A nanobody against a putative head-tail joining protein from Brevundimonas

Q: What chemical problem does this site pose?

A: The target, a putative head-tail joining protein from Brevundimonas, offers a greasy strand interrupted by an acid, flanked by loops with polar and basic groups. A binder must cover the grease without leaving the charges unanswered. None of these binders has been made or assayed; their structures and their binding outcomes are computed.

Target sequence: MRLGRLDTFIEIVRNGEIGRDEFNTPIYGEAVVVEAMAERVQQSGREYLAADGVQASRRIVFRTHRQPDIRLTDHVRMDGALLNIREVRPVGRLHMELHTEGAAS
Starting nanobody, the first reference: QVQLVESGGGLVQPRGSLRLSCAASGFTLTSGLLSWYRQAPGKEREMVSTISLLTGYPNYSDSVKGRFTISRDNAKNTVYLHMNSLKPEDTAVYYCNAHNRYMNPWGQGTQVTVSS

Co-folded model of the target and the binder:
């Protein structure tokens, strides 16, 4: 195992209330809740037939140091693309995997 | 000009302590990661510690957890690596790196030598 393989910058983004306007009305948006370096342990593409044509999906497994409070409703942002989190899996005592899927870009 | 400058390295006895500094100029440490890496002779560069500049959350490699602490001083635009209980195997050149969506500068490195 090569410990220097953490070469990919990722963000974990969460939608929710990010502030209020001058009328005390909630403003909703994305907030970055985690910044981390990760290794891309696995990456693959899939295509699906949908009602309006062929769709493509990208599956990426990221391994990173353990990060707190990552929720399945959060997204991983890498290179501007948002990926859905399908599973958060602990790896040993100090690491974790994020199993993600999103549209291919 | 974007720069990171490490300082604070030196020669220290086993079980001693050092504080490394990584000072940024030409940009402000506001988001992304600041990380410390080290490279001993004949070995690959390895990550030692990282801190999220947005959240303050730190991570440590197995080899240093419990002995090293990463911290920041926003007023000085500087991140520190507090190294305690130093061992000869901590001997390496220590590099700082700042990585965000837009840039990925590295410092020149500072030598830490722990004599047995």
């Amino acid at each position: 195992m090569r410990l220097g393989r953490l070469d990919t910058f990722i963000e974990i983004v969460r939608n929710g209330e990010i502030g209020r306007d001058e009328f005390n009305t909630p403003i909703y948006g994305e907030a970055v809740v985690v910044e981390a370096m990760a290794e891309r342990v696995q990456q693959s593409g899939r295509e699906y037939l949908a009602a309006d044509g062929v769709q493509a999906s990208r599956r990426i497994v990221f391994r990173t140091h353990r990060q707190p409070d990552i929720r399945l409703t959060d997204h991983v942002r890498m290179d501007g693309a948002l990926l859905n989190i399908r599973e958060v899996r602990p790896v040993g005592r100090l690491h974790m995997e994020l199993h993600t899927e999103g549209a291919a870009s | 000009q974007v720069q990171l400058v490490e300082s604070g390295g030196g020669l220290v006895q086993p079980r001693g302590s050092l504080r490394l500094s990584c000072a940024a100029s030409g940009f402000t440490l506001t988001s992304g990661l600041l990380s410390w890496y080290r490279q001993a002779p004949g070995k690959e560069r390895e990550m030692v510690s990282t801190i999220s500049l947005l959240t303050g959350y730190p991570n440590y490699s197995d080899s240093v957890k419990g002995r090293f602490t990463i911290s920041r001083d926003n007023a000085k635009n500087t991140v520190y690596l507090h190294m305690n209980s130093l061992k000869p195997e901590d001997t390496a050149v220590y590099y700082c790196n700042a990585h965000n969506r837009y840039m990925n500068p590295w410092g020149q490195g500072t030598q830490v030598t722990v004599s047995s």

Q: How does the starting nanobody meet the target?

A: In CDR1, L33 lies against target F9, E35, A36 and M37, while the backbone of G32 hydrogen-bonds to E35. In CDR2, S52 hydrogen-bonds to E35, L54 covers V32 and E35, Y57 rests on P68, and N59 reaches H65, R66 and Q67. In CDR3, H99 meets F9 and M37, and R101 lies by E11. From the framework, M47 touches L6 and H65, and E44 pairs with R2.

1. Q: Binder R101, in CDR3, lies against target E11, with the like charge of target R77 nearby. Does R101V compromise recognition of the target?

A: Yes, recognition is predicted to be badly compromised, and the reference stays. The model no longer places the variant reliably, so no new contacts can be read. Valine is shorter and uncharged, but the old contacts alone do not explain so large a loss.

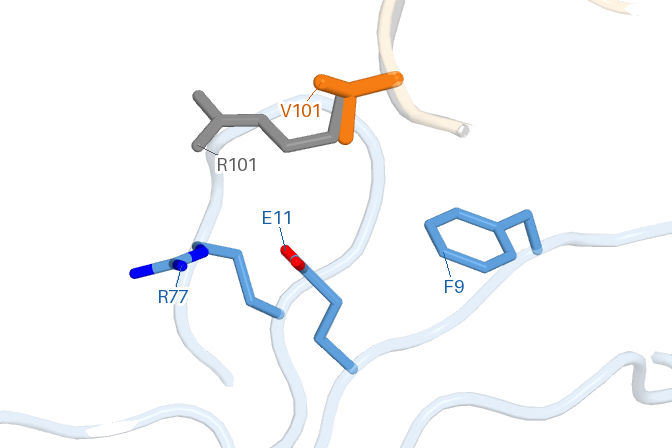
Close-up of R101V, with the old side chain gray, the new one orange, and target residues F9, E11 and R77 blue. In every panel, a dashed line is a polar contact in that particular model; the description keeps to bonds found in a majority of the models.

2. Q: The same arginine, beside target E11 and R77, now becomes lysine. For my report I need a short answer, if you would be so kind: what is the expected effect of R101K on binding?

A: Expected to diminish binding, by a large margin; the reference is kept. Again the model finds no dependable placement. Lysine keeps the positive charge, so charge alone does not seem to be what this position supplies.

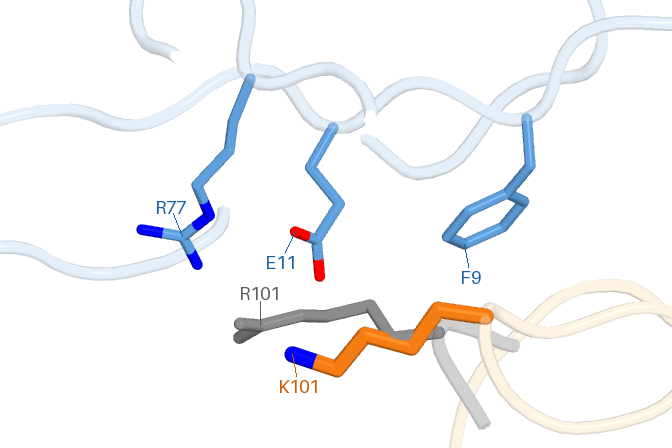
Close-up of R101K, with target residues F9, E11 and R77.

3. Q: Binder L54, in CDR2, covers target V32 and E35, and its backbone hydrogen-bonds to E35. Rank L54I against the reference: which binds the target more strongly?

A: The reference is predicted to bind more strongly, by a plain margin, and it stays. I54 keeps every listed contact of L54, and the backbone of neighboring L53 even gains a hydrogen bond to E35. The contacts therefore do not explain the loss; the different shape of isoleucine may matter.

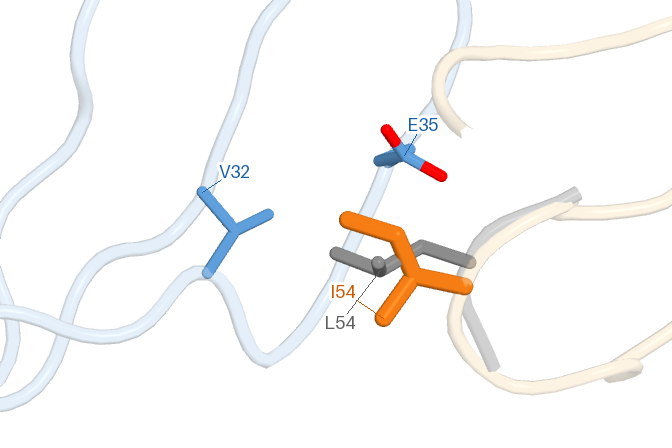
Close-up of L54I, with target residues V32 and E35.

4. Q: Back at binder R101, still beside target E11 and R77, an aromatic ring replaces the arginine. How is the thermodynamic favourability of binding affected by R101F?

A: It is predicted to go down sharply, and the reference is unchanged. No trustworthy placement emerges. Phenylalanine brings bulk and grease but no charge, and bulk evidently does not make up for the arginine in the model.

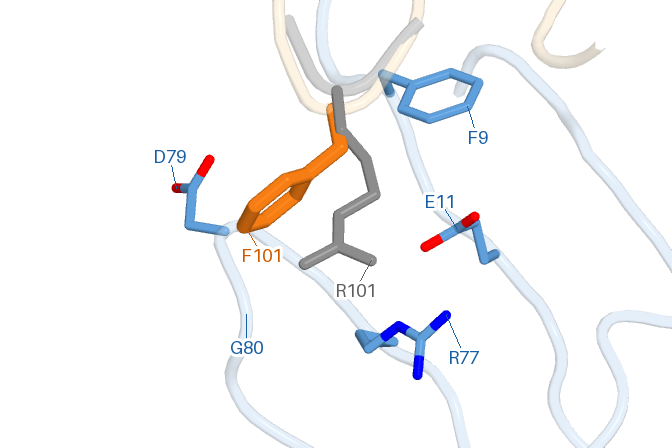
Close-up of R101F, with target residues F9, E11, R77, D79 and G80.

5. Q: Binder L33, in CDR1, lies against target F9, E35, A36 and M37. If the binder carried L33H, would its binding to the target get stronger?

A: Yes, it is predicted to get stronger, by a plain margin, and this variant becomes the reference. The whole binder shifts. H33 now lies against target H65, M47 trades L6 for L94, L54 reaches V34, and the H99 side chain hydrogen-bonds to the backbone of L6. The bonds from G32 and S52 to E35 are lost. A polar aromatic ring probably suits H65 better than leucine does, though the shift spreads the credit over many contacts.

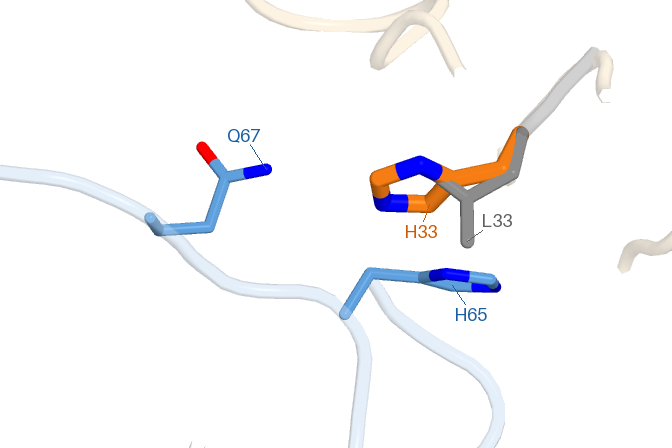
Close-up of L33H, the old binder laid onto the new pose, with target residues H65 and Q67.

6. Q: Binder N100, in CDR3, only grazes target M37. Does N100V compromise recognition of the target?

A: Yes, recognition is predicted to be severely compromised, so the reference, carrying H33, stays. The model loses its reliable placement. Valine might look like a natural partner for methionine, and so slight a contact does not explain the damage.

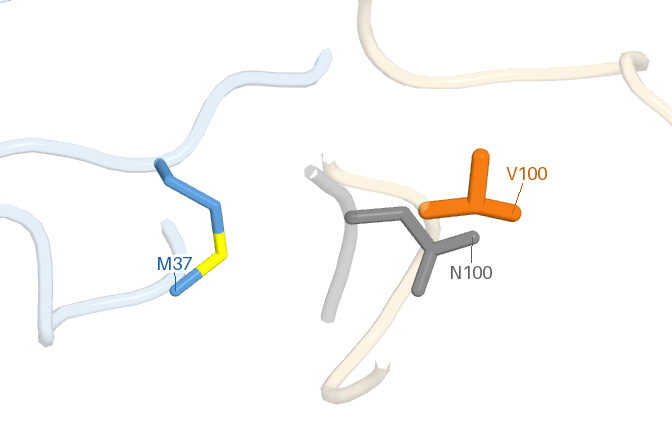
Close-up of N100V, the variant laid onto the earlier design's pose, with target residue M37.

7. Q: Binder S31, in CDR1, has only marginal contact with target E35. For my report I need a short answer, if you would be so kind: what is the expected effect of S31R on binding?

A: Expected to enhance binding, by a plain margin; the variant becomes the reference, now with R31 and H33 together. R31 lies against E35 and forms a salt bridge with it, and H33 gains contact with target A36. The likely reason is charge: a positive side chain answers an acid that serine hardly addressed.

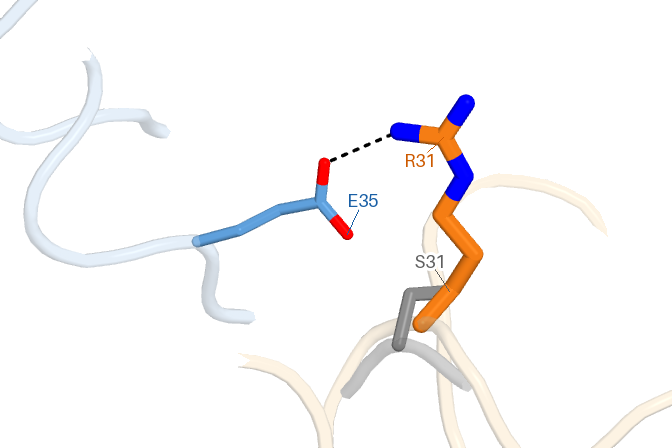
Close-up of S31R, with target residue E35.

8. Q: Binder S52, in CDR2, has hydrogen-bonded to target E35 no longer since the binder shifted, and now just brushes target Q67. Rank S52L against the reference: which binds the target more strongly?

A: The reference is predicted to bind more strongly, by a plain margin, and is retained. L52 does gain contact with target H65 and Q67, H33 gains a hydrogen bond to H65, and T50 touches H65 too, but H33 gives up A36. More contact is not better here, perhaps because leucine sets grease against polar neighbors.

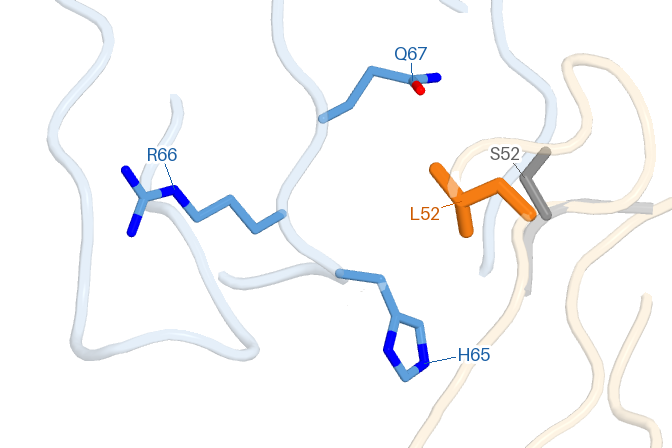
Close-up of S52L, with target residues H65, R66 and Q67.

9. Q: Binder Y57, in CDR2, rests on target P68. How is the thermodynamic favourability of binding affected by Y57K?

A: It is predicted to go down steeply, and the reference holds. The variant has no placement the model can stand behind. Lysine has no aromatic ring to lay against the proline, which may be the reason.

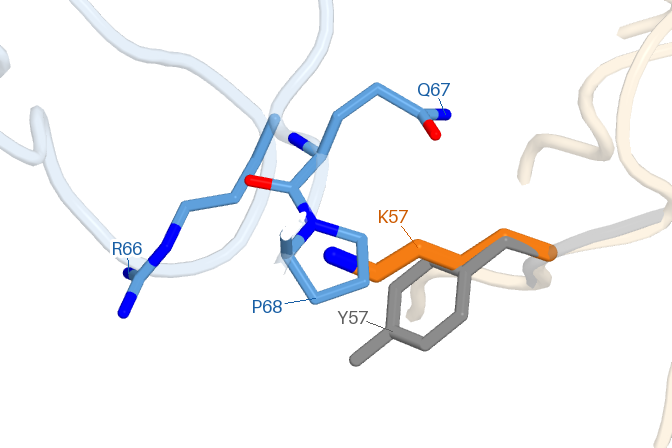
Close-up of Y57K, the variant laid onto the earlier design's pose, with target residues R66, Q67 and P68.

10. Q: Binder T55, in CDR2, hydrogen-bonds to target Q67. If the binder carried T55V, would its binding to the target get stronger?

A: No, it is predicted to weaken instead, and by a large margin; the reference remains. V55 makes only slight contact with target V33, and the H99 bond to the backbone of L6 disappears as well. Valine is close to threonine in size but has no hydroxyl, so the lost hydrogen bond to Q67 is a likely cause.

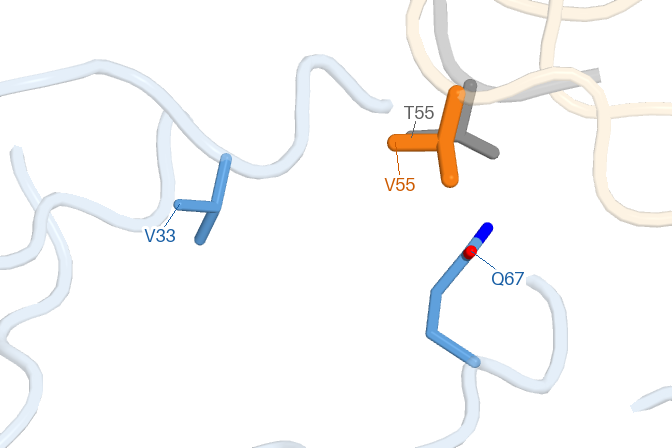
Close-up of T55V, with target residues V33 and Q67.

11. Q: In the present reference, binder R101 lies against target F9 rather than E11. Does R101S compromise recognition of the target?

A: Yes, recognition is predicted to be heavily compromised, and the reference stands. No dependable placement results. Serine is too small to cover F9 as arginine does, a plausible contribution, though the larger side chains tried earlier at this position failed in the model too.

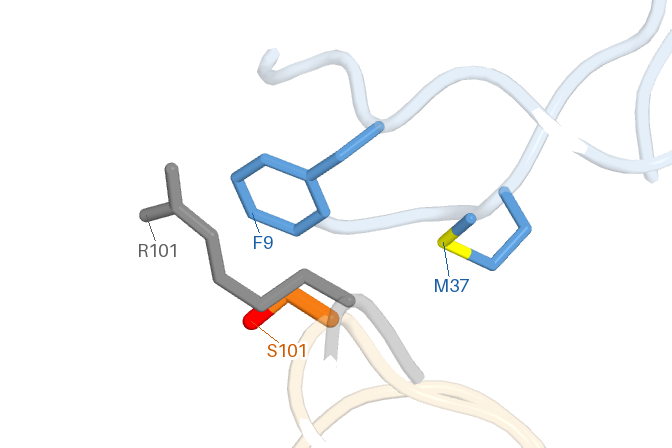
Close-up of R101S, with target residues F9 and M37.

12. Q: Binder H33, in CDR1, now touches target A36 and H65. For my report I need a short answer, if you would be so kind: what is the expected effect of H33S on binding?

A: Expected to diminish binding, by a large margin; the reference keeps H33. The model cannot settle on a placement. Serine is polar but small and has no ring, so it probably cannot fill the space between A36 and H65.

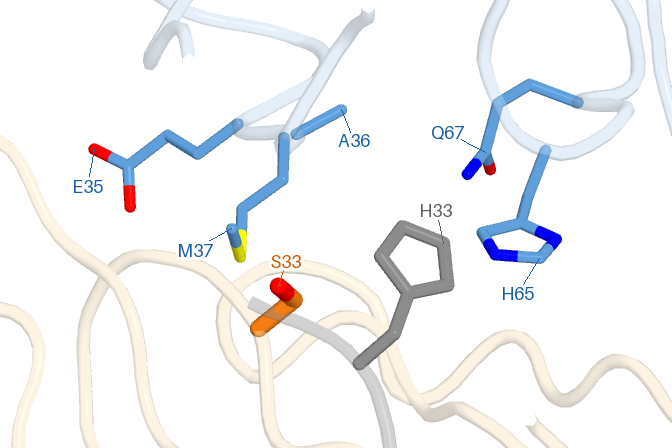
Close-up of H33S, with target residues E35, A36, M37, H65 and Q67.

13. Q: Binder R101, against target F9, is exchanged for the largest aromatic residue. Rank R101W against the reference: which binds the target more strongly?

A: The reference is predicted to bind far more strongly, and it is kept. The variant again lacks a reliable placement. An aromatic ring might be expected to suit F9, yet the model does not reward it, and the contacts do not say why.

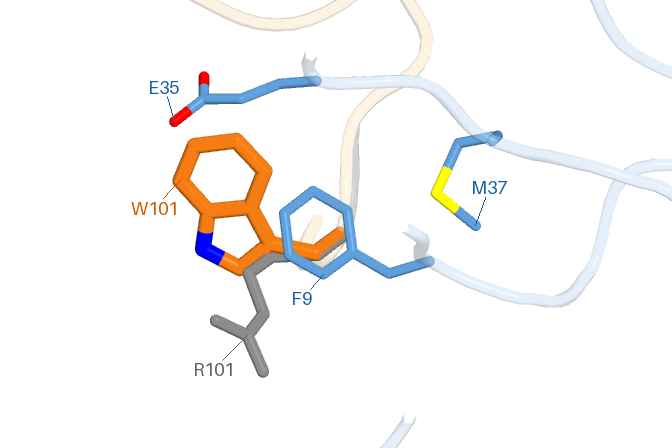
Close-up of R101W, with target residues F9, E35 and M37.

14. Q: Binder L54, in CDR2, lies against target V34 and E35. How is the thermodynamic favourability of binding affected by L54N?

A: It is predicted to go down, by a plain margin, and the reference stays. N54 still touches V34 but loses E35; T55 gains V34, while H33 loses A36. A polar amide is probably a poorer partner for valine than leucine is.

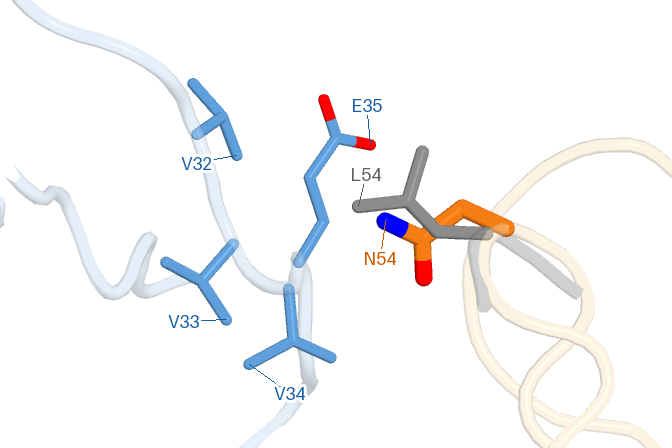
Close-up of L54N, with target residues V32, V33, V34 and E35.

15. Q: Binder H33, against target A36 and H65, returns to the starting leucine, this time with R31 beside it. If the binder carried H33L, would its binding to the target get stronger?

A: No, it is predicted to weaken instead, by a large margin, and the reference retains H33. The placement is no longer reliable. Leucine has bulk but no polarity, which probably suits H65 less well than histidine.

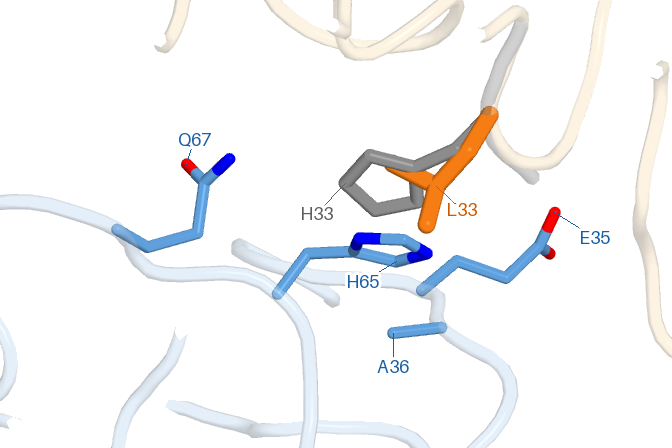
Close-up of H33L, the variant laid onto the earlier design's pose, with target residues E35, A36, H65 and Q67.

16. Q: Binder R31, in CDR1, lies against target E35 and forms a salt bridge with it. Does R31Y compromise recognition of the target?

A: Yes, recognition is predicted to be gravely compromised, and the reference is unchanged. The model offers no firm placement. Tyrosine is neutral and cannot replace the salt bridge, though serine was neutral too and kept a readable placement, so lost charge may not be the whole story.

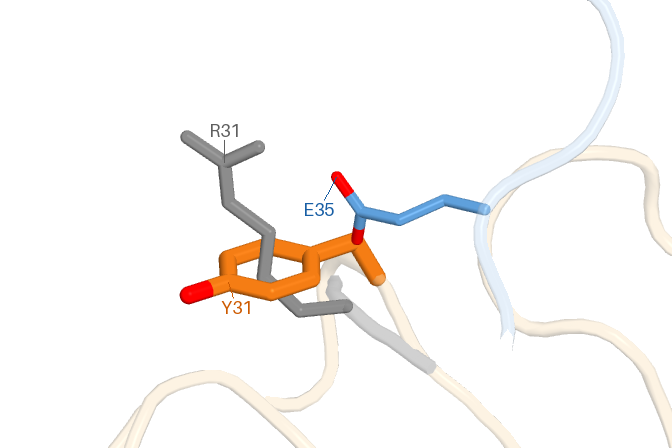
Close-up of R31Y, the variant laid onto the earlier design's pose, with target residue E35.

Q: Which design is the overall best?

A: The reference that carries S31R and L33H is predicted to bind far more strongly than the start, with moderate confidence in its interface.

Final sequence: QVQLVESGGGLVQPRGSLRLSCAASGFTLTRGHLSWYRQAPGKEREMVSTISLLTGYPNYSDSVKGRFTISRDNAKNTVYLHMNSLKPEDTAVYYCNAHNRYMNPWGQGTQVTVSS

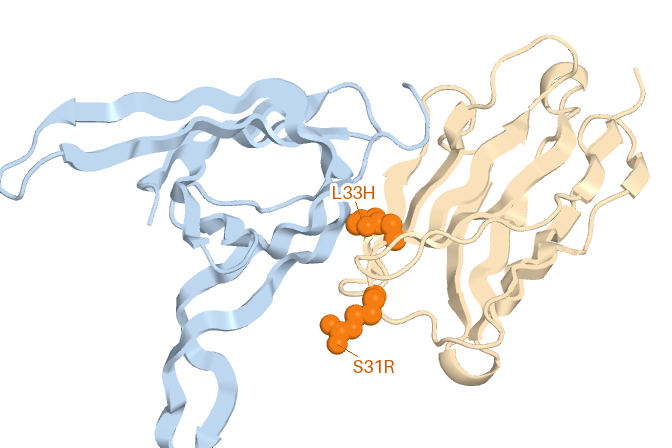
The whole final complex, with the target pale blue, the binder pale orange, and the side chains that differ from the start shown as orange spheres.

Q: What does this target want from a binder?

A: The predictions favor a positive side chain at binder position 31 to answer target E35, and histidine at 33, where both leucine and serine fare worse beside A36 and H65. They favor leucine at 54 against V34 and E35; isoleucine and asparagine both cost something, so grease alone is not enough. They favor a hydroxyl at 55 for Q67 and an aromatic ring at 57 for P68, each judged from one substitution. Position 52 is better left as a small serine than filled with leucine. At 101, arginine is favored over valine, lysine, phenylalanine, serine and tryptophan, and at 100 asparagine over valine, for reasons the contacts leave open. What to avoid, then, is giving up the charge at 31, trading polar groups for grease near H65 and Q67, and assuming that a residue with few visible contacts is free to change.